# Changing a minibinder against a ketopantoate reductase family protein

The starting design is a helical minibinder of 87 residues that lays its fifth helix across the target, a ketopantoate reductase family protein from Actinomycetes.

Target: MGPNQRHCSSVQTSCIPHSALANVTQDMWEKWVFMAAGGAVTVLLGGPVGEVVAAADGLGTIEAIIAEACAVAEGAGHPLWAAAVDRIRMTITQPGSPFTTSMYRDFATGRSTEVEPILGALLDEARVHGVDTPLLASAAVRLRVHEAALEMVR

Starting design: MEELKEKVRELLERLEREYPNYKSKKEMVESLSKEDLEILMEFLINFDIEDYIEFSKELDLGEFFKDLMEVIAGYLIVKFLRKYEKQ

The two are predicted to dock like this:
């Protein structure tokens, strides 16, 4: 490869230098994993993180969901740094935390959820890379059943 | 960094006022101008998870911000990553 080339996106006006691309890519995977895992935790387990942590087996199940999402990133060739995984874990395993996601809040209030952009897309990555994600898939199925019910009323 | 936060705050105030005109957050995101998307993408690139969480606590519209950014993340992050993997 010759000198660094910038990558341009159709949704941004600036180019990212090729030498910085790996850091931005890692950061984007971290954000994706965080949003997908947090969404799956709150939707599948049915409440804010603090309530899930307080329930028997709740903490272990959160850890399993994080591990699935991280395994997708690893399978795609972008394993998260230990510090990134720690940041995610600290946020969604915090005792007493009122943390929820928009997927959960929409689901809990009977609104349409945006399951496919974050969770659905991550499941597509899991399929492509042969990564087993039964917990993430279960959360997505719950949201998809909800979406189908909303569409029938329309 | 403080200038970017202010741009995002102003954008959120406008979008919150406009939101009743849309059926969903997805519809609103699909209608965003190139300028709006550039502000939001610049924010997404420059703020880590901790900054994102702390900024959302500073906003009167923090929950709207979190909801919007989750939808935007699905569109922009996935598009961004897939563009790089093709090259």

Binder residues L44, I77, F80 and L81 cover a largely nonpolar patch around target V24, M28 and W32. At a more polar site, binder D67 forms a salt bridge with target R105, and binder E70 hydrogen-bonds to target S102.

All structures and outcomes here are computed, and none has been checked by experiment. Each mutant changes the working design, the best binder so far, and is compared with it.

## K66W/L81Y

Q: In helix 5, K66 grazes target R105, while L81 rests on target T25, M28, W29 and W32. What happens when both become aromatic?

A: The mutant underperforms in silico and is dropped. W66 remains peripheral, Y81 trades target M28 for H78, and the binder shifts. Tyrosine may fit the patch poorly, though either change could be responsible.

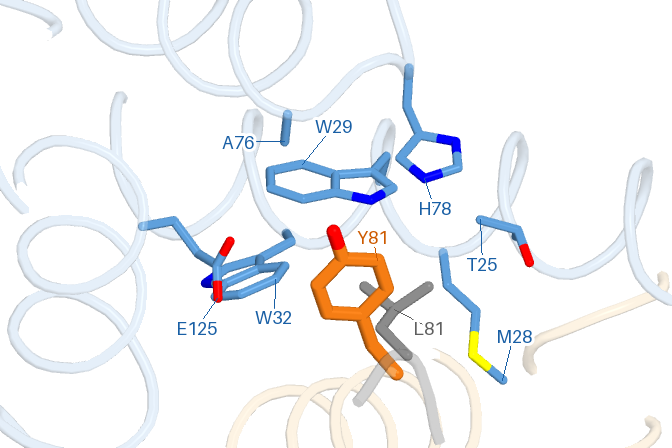
L81Y near target M28, W32 and H78, with the old side chain gray, the new one orange and target residues blue. In every panel, a dashed line is a polar contact in that particular model; the discussion ignores those that don't recur across predictions.

## F80R

Q: F80, in helix 5, lies against target V24 and M28. How does arginine compare?

A: The modelled interaction gets weaker, so F80 stays. R80 only brushes target L21 and V24, and binder Y84 leaves L21. A charge probably suits this greasy surface less than a ring does.

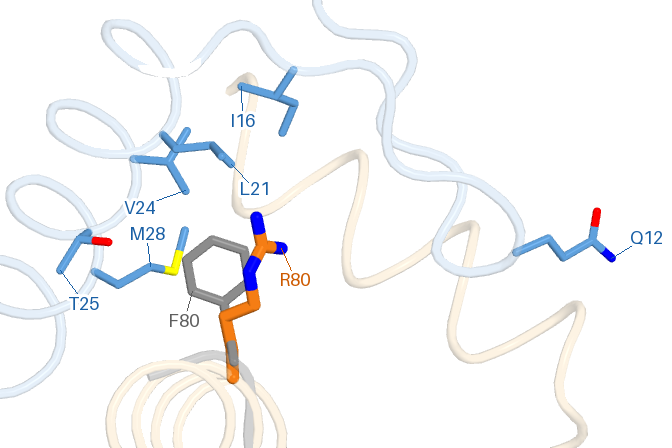
F80R beside target L21, V24 and M28.

## S24G/L44K

Q: Loop residue S24 skims target E114. L44, in helix 3, contacts target M28 and K31, with a backbone hydrogen bond to K31. What do glycine and lysine do?

A: The calculation strongly disfavors the pair, which is discarded. No reliable binding arrangement emerges. Lysine beside target K31 may be repelled, but glycine could also loosen the loop.

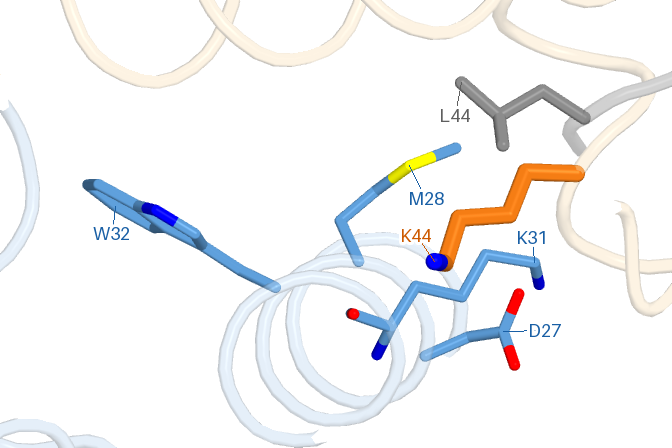
L44K, overlaid on the earlier pose, near target M28 and K31.

## Y52F

Q: Y52, in helix 4, has no lasting contact with the target. Does removing its hydroxyl matter?

A: The mutant is predicted to bind better and becomes the working design. The binder shifts, F52 settles against target K31, F34 and M35, and binder E50 gains a salt bridge to target R87. Without its hydroxyl, the ring is probably easier to bury.

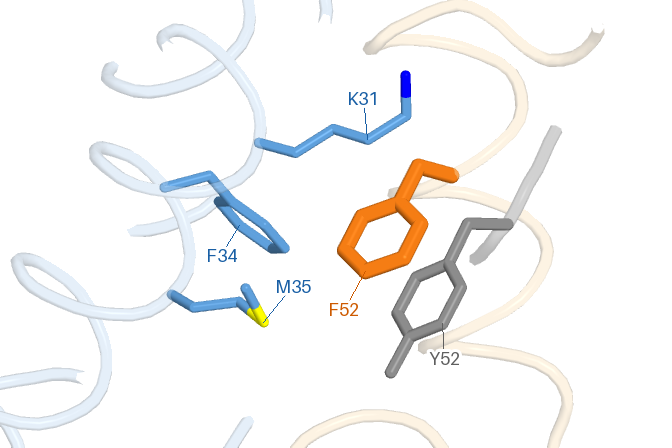
Y52F with target K31, F34 and M35.

## E42S/I77L

Q: E42, in helix 3, makes no consistent contact, whereas I77, in helix 5, sits on target M28, K31 and W32. How do serine and leucine fare?

A: They underperform by a wide margin in silico and are not kept. L77 retains target M28 and W32 but loses K31. Isoleucine's branching may matter, although E42S could contribute.

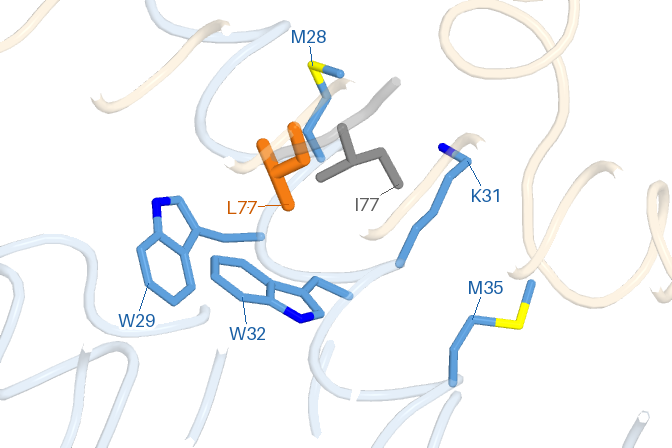
I77L among target M28, K31 and W32.

## N46Q/I77K

Q: N46, in helix 3, lacks a steady target partner, and I77 still meets target M28, K31 and W32. What follows from glutamine and lysine?

A: Predicted binding is far worse, so neither stays. The binder finds no dependable placement. A likely cause is the positive charge introduced among nonpolar groups next to target K31.

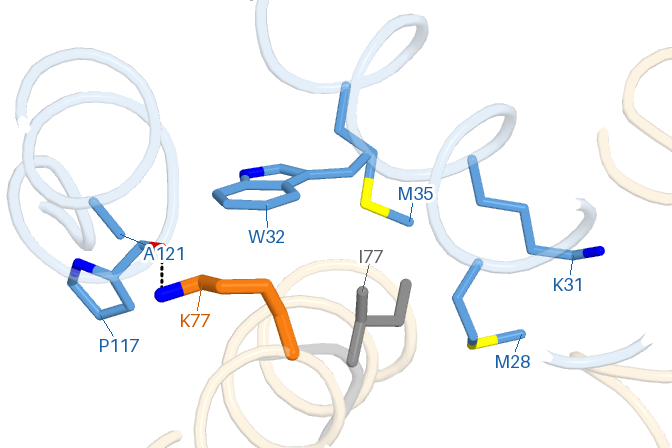
I77K near target M28, K31 and W32.

## E42K/E85F

Q: E42 has no regular contact, while loop residue E85 now hydrogen-bonds to target W29 and H78. What if both glutamates are replaced?

A: The modelled interaction gets much weaker, and both glutamates remain. K42 finds no stable partner, F85 leans on target T25 and H78, and the bridge to target R87 disappears. Phenylalanine cannot replace the hydrogen bonds, which may explain part of the loss.

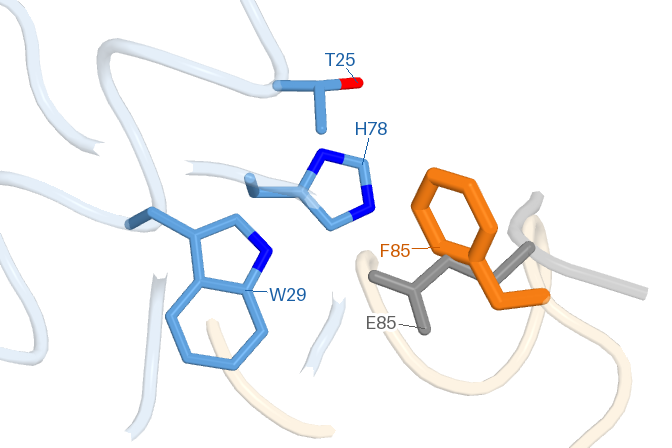
E85F beside target T25, W29 and H78.

## E63Y/E70S

Q: Loop residue E63 touches target R105. E70, in helix 5, contacts target T101, hydrogen-bonds to S102 and pairs with R105. How do tyrosine and serine compare?

A: This mutant is heavily disfavored by the calculation and set aside. Y63 still touches target R105, but S70 hardly reaches the target. Serine is probably too short to maintain glutamate's polar network.

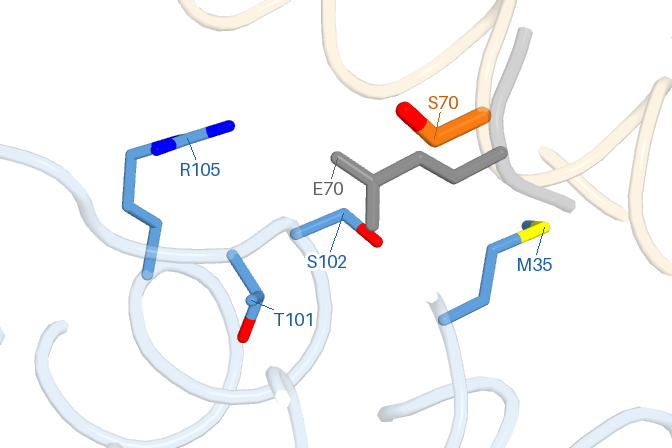
E70S with target T101, S102 and R105.

## D51G/K66Q

Q: D51, in helix 4, has no persistent contact, and K66 only skirts target R105. What does removing their charges do?

A: Predicted binding worsens, leaving the working design unchanged. Neither new residue gains a partner, yet the binder moves and loses its bridge to target R87. Glycine may destabilize helix 4, but the local contacts do not settle the cause.

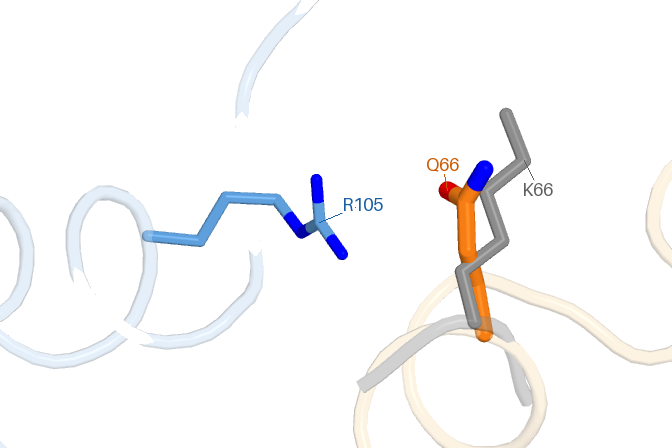
K66Q near target R105.

## L81K

Q: L81 nestles among target T25, M28, W29 and W32. What happens with lysine there?

A: The mutant is predicted to bind far worse, so leucine stays. K81 keeps target W32 and forms a salt bridge with E125, but loses its other partners as the binder shifts. The ion pair apparently cannot repay the lost nonpolar packing.

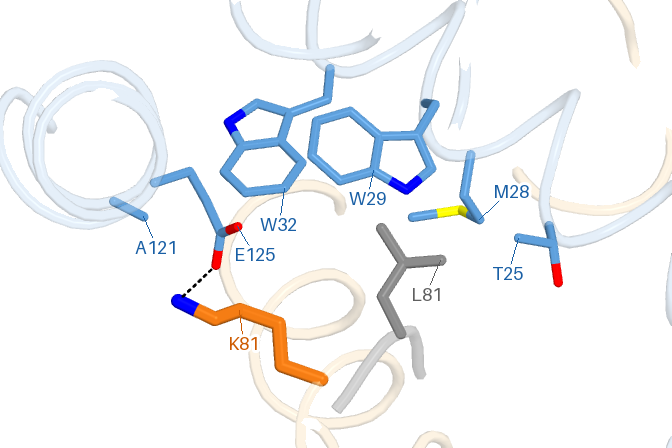
L81K with target M28, W29, W32 and E125.

## F47S/E63H

Q: Both positions lie in loops. F47 makes a backbone hydrogen bond to target K31, and E63 touches target R105. How do serine and histidine fare?

A: The pair outperforms the working design in silico and is carried forward. Both contacts persist, and binder L44 gains packing against target K31. A backbone bond needs no aromatic ring, which may explain why serine is tolerated, but the source of the gain is unclear.

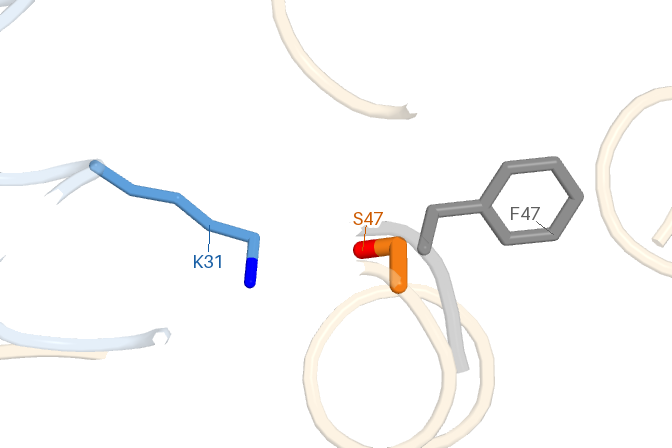
F47S beside target K31.

## E54S/L81F

Q: E54, in helix 4, grazes target R87, and L81 covers target T25, M28, W29 and W32. What do serine and phenylalanine bring?

A: The calculation disfavors them, and neither is retained. Both keep the old partners, so the contacts leave the result unexplained. Together with L81Y, it hints that rings fit position 81 less well than leucine.

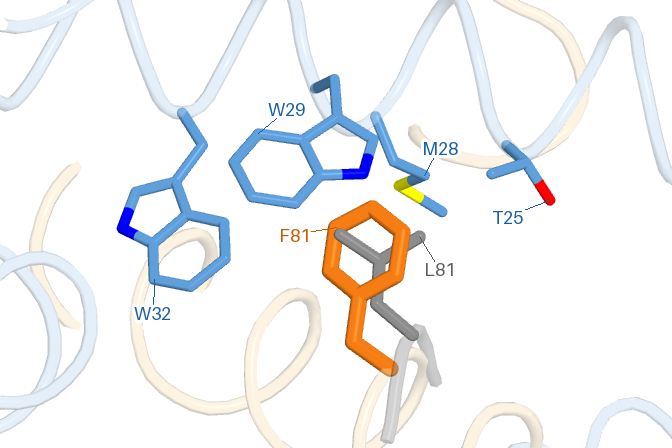
L81F among target T25, M28, W29 and W32.

## E50D/V78Q

Q: E50, in helix 4, pairs with target R87, while V78, in helix 5, rests on target W32 and A121. What comes of a shorter acid and a longer, polar side chain?

A: The modelled interaction gets stronger, and both changes join the working design. D50 keeps the salt bridge. Q78 keeps valine's partners and reaches target P117, hydrogen-bonding to its backbone. That bond plausibly helps, though neither change is tested alone.

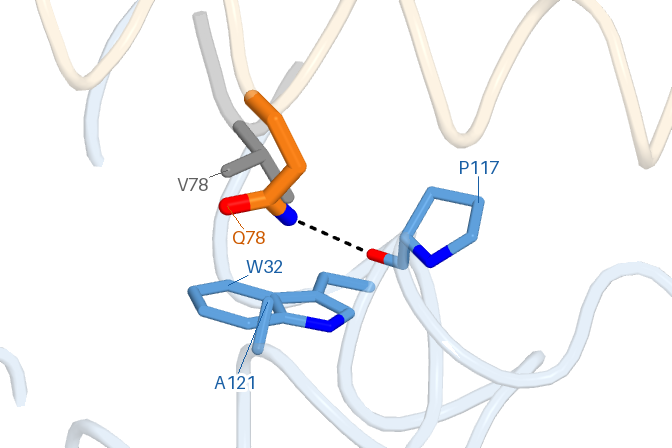
V78Q with target W32, P117 and A121.

## E70D/F80R

Q: E70 now contacts target M35 and hydrogen-bonds to the backbone of S102. F80 spans target I16, L21, V24, T25 and M28. How do aspartate and arginine compare?

A: In silico, the mutant underperforms sharply and is dropped. D70 loses the hydrogen bond, and R80 retains only target M28. The loss is larger than for F80R alone in the starting design, suggesting that length at position 70 also matters.

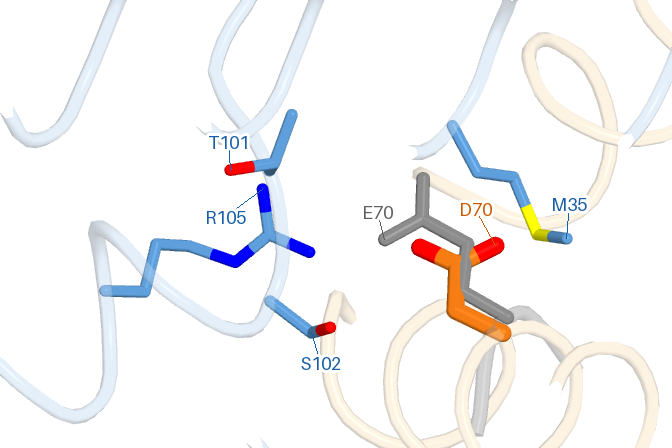
E70D near target M35 and S102.

## D48E/D67E

Q: Loop residue D48 brushes target D27 and K31. D67, in helix 5, touches target S102 and pairs with R105. What does lengthening both acids do?

A: Binding is predicted to be worse, so the aspartates stay. E48 remains marginal. E67 keeps its salt bridge but approaches target D106, where like charges may repel.

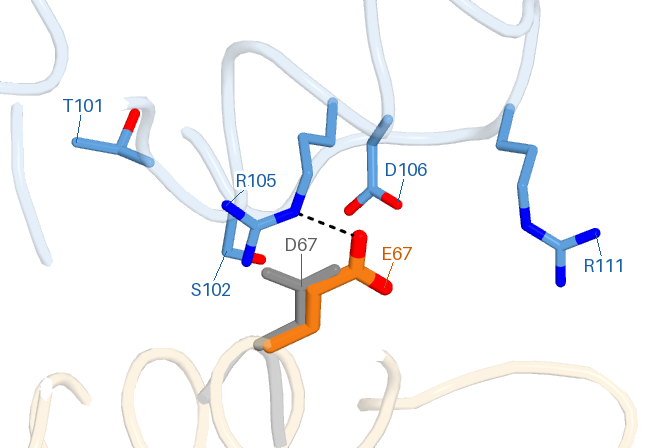
D67E beside target S102, R105 and D106.

## A73M/F80R

Q: In helix 5, A73 sits against target M35, and F80 covers the patch around target L21, V24 and M28. What happens with methionine and arginine?

A: The modelled interaction weakens greatly, and the mutant is discarded. M73 scarcely meets target M35, while R80 again holds only M28. Methionine may be too bulky here, compounding the loss of the ring.

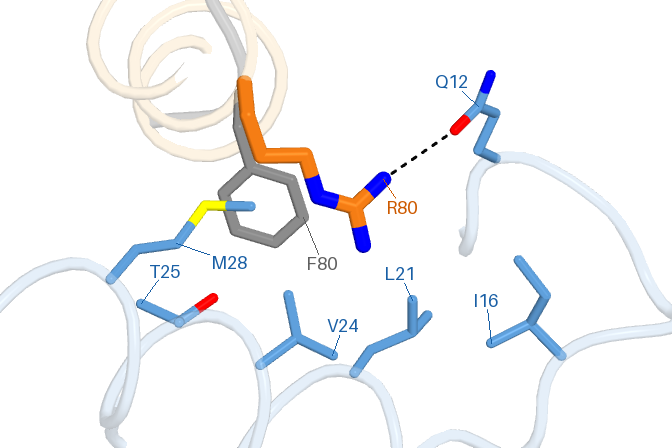
F80R near target I16, L21, V24 and M28.

## F47S/E50D/Y52F/E63H/V78Q

The best design overall combines these changes and is predicted to bind far better than the starting design.

Final design: MEELKEKVRELLERLEREYPNYKSKKEMVESLSKEDLEILMEFLINSDIDDFIEFSKELDLGHFFKDLMEVIAGYLIQKFLRKYEKQ

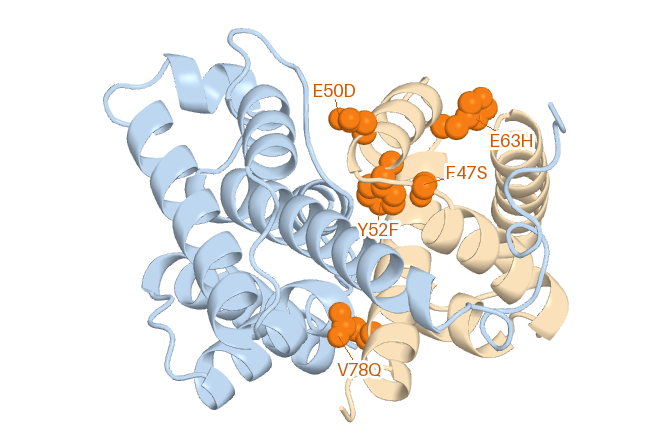
The final complex, with the target pale blue, the binder pale orange and side chains that differ from the start as orange spheres.

The predictions favor nonpolar cover for the patch around target V24, M28 and W32, supplied by binder L44, I77, F80 and L81, with binder F52 against target F34 and M35. Single changes support F52, F80 and L81, while the other preferences are inferred from pairs.

Around this core, they favor polar side chains of suitable reach: D50 for target R87, D67 for target R105, E70 for target S102, Q78 for the backbone of target P117, and E85 for target W29 and H78. They argue against positive charges at binder positions 44, 77, 80 and 81 and, more tentatively, against rings at 81, shortening at 70, bulk at 73 and glycine within helix 4.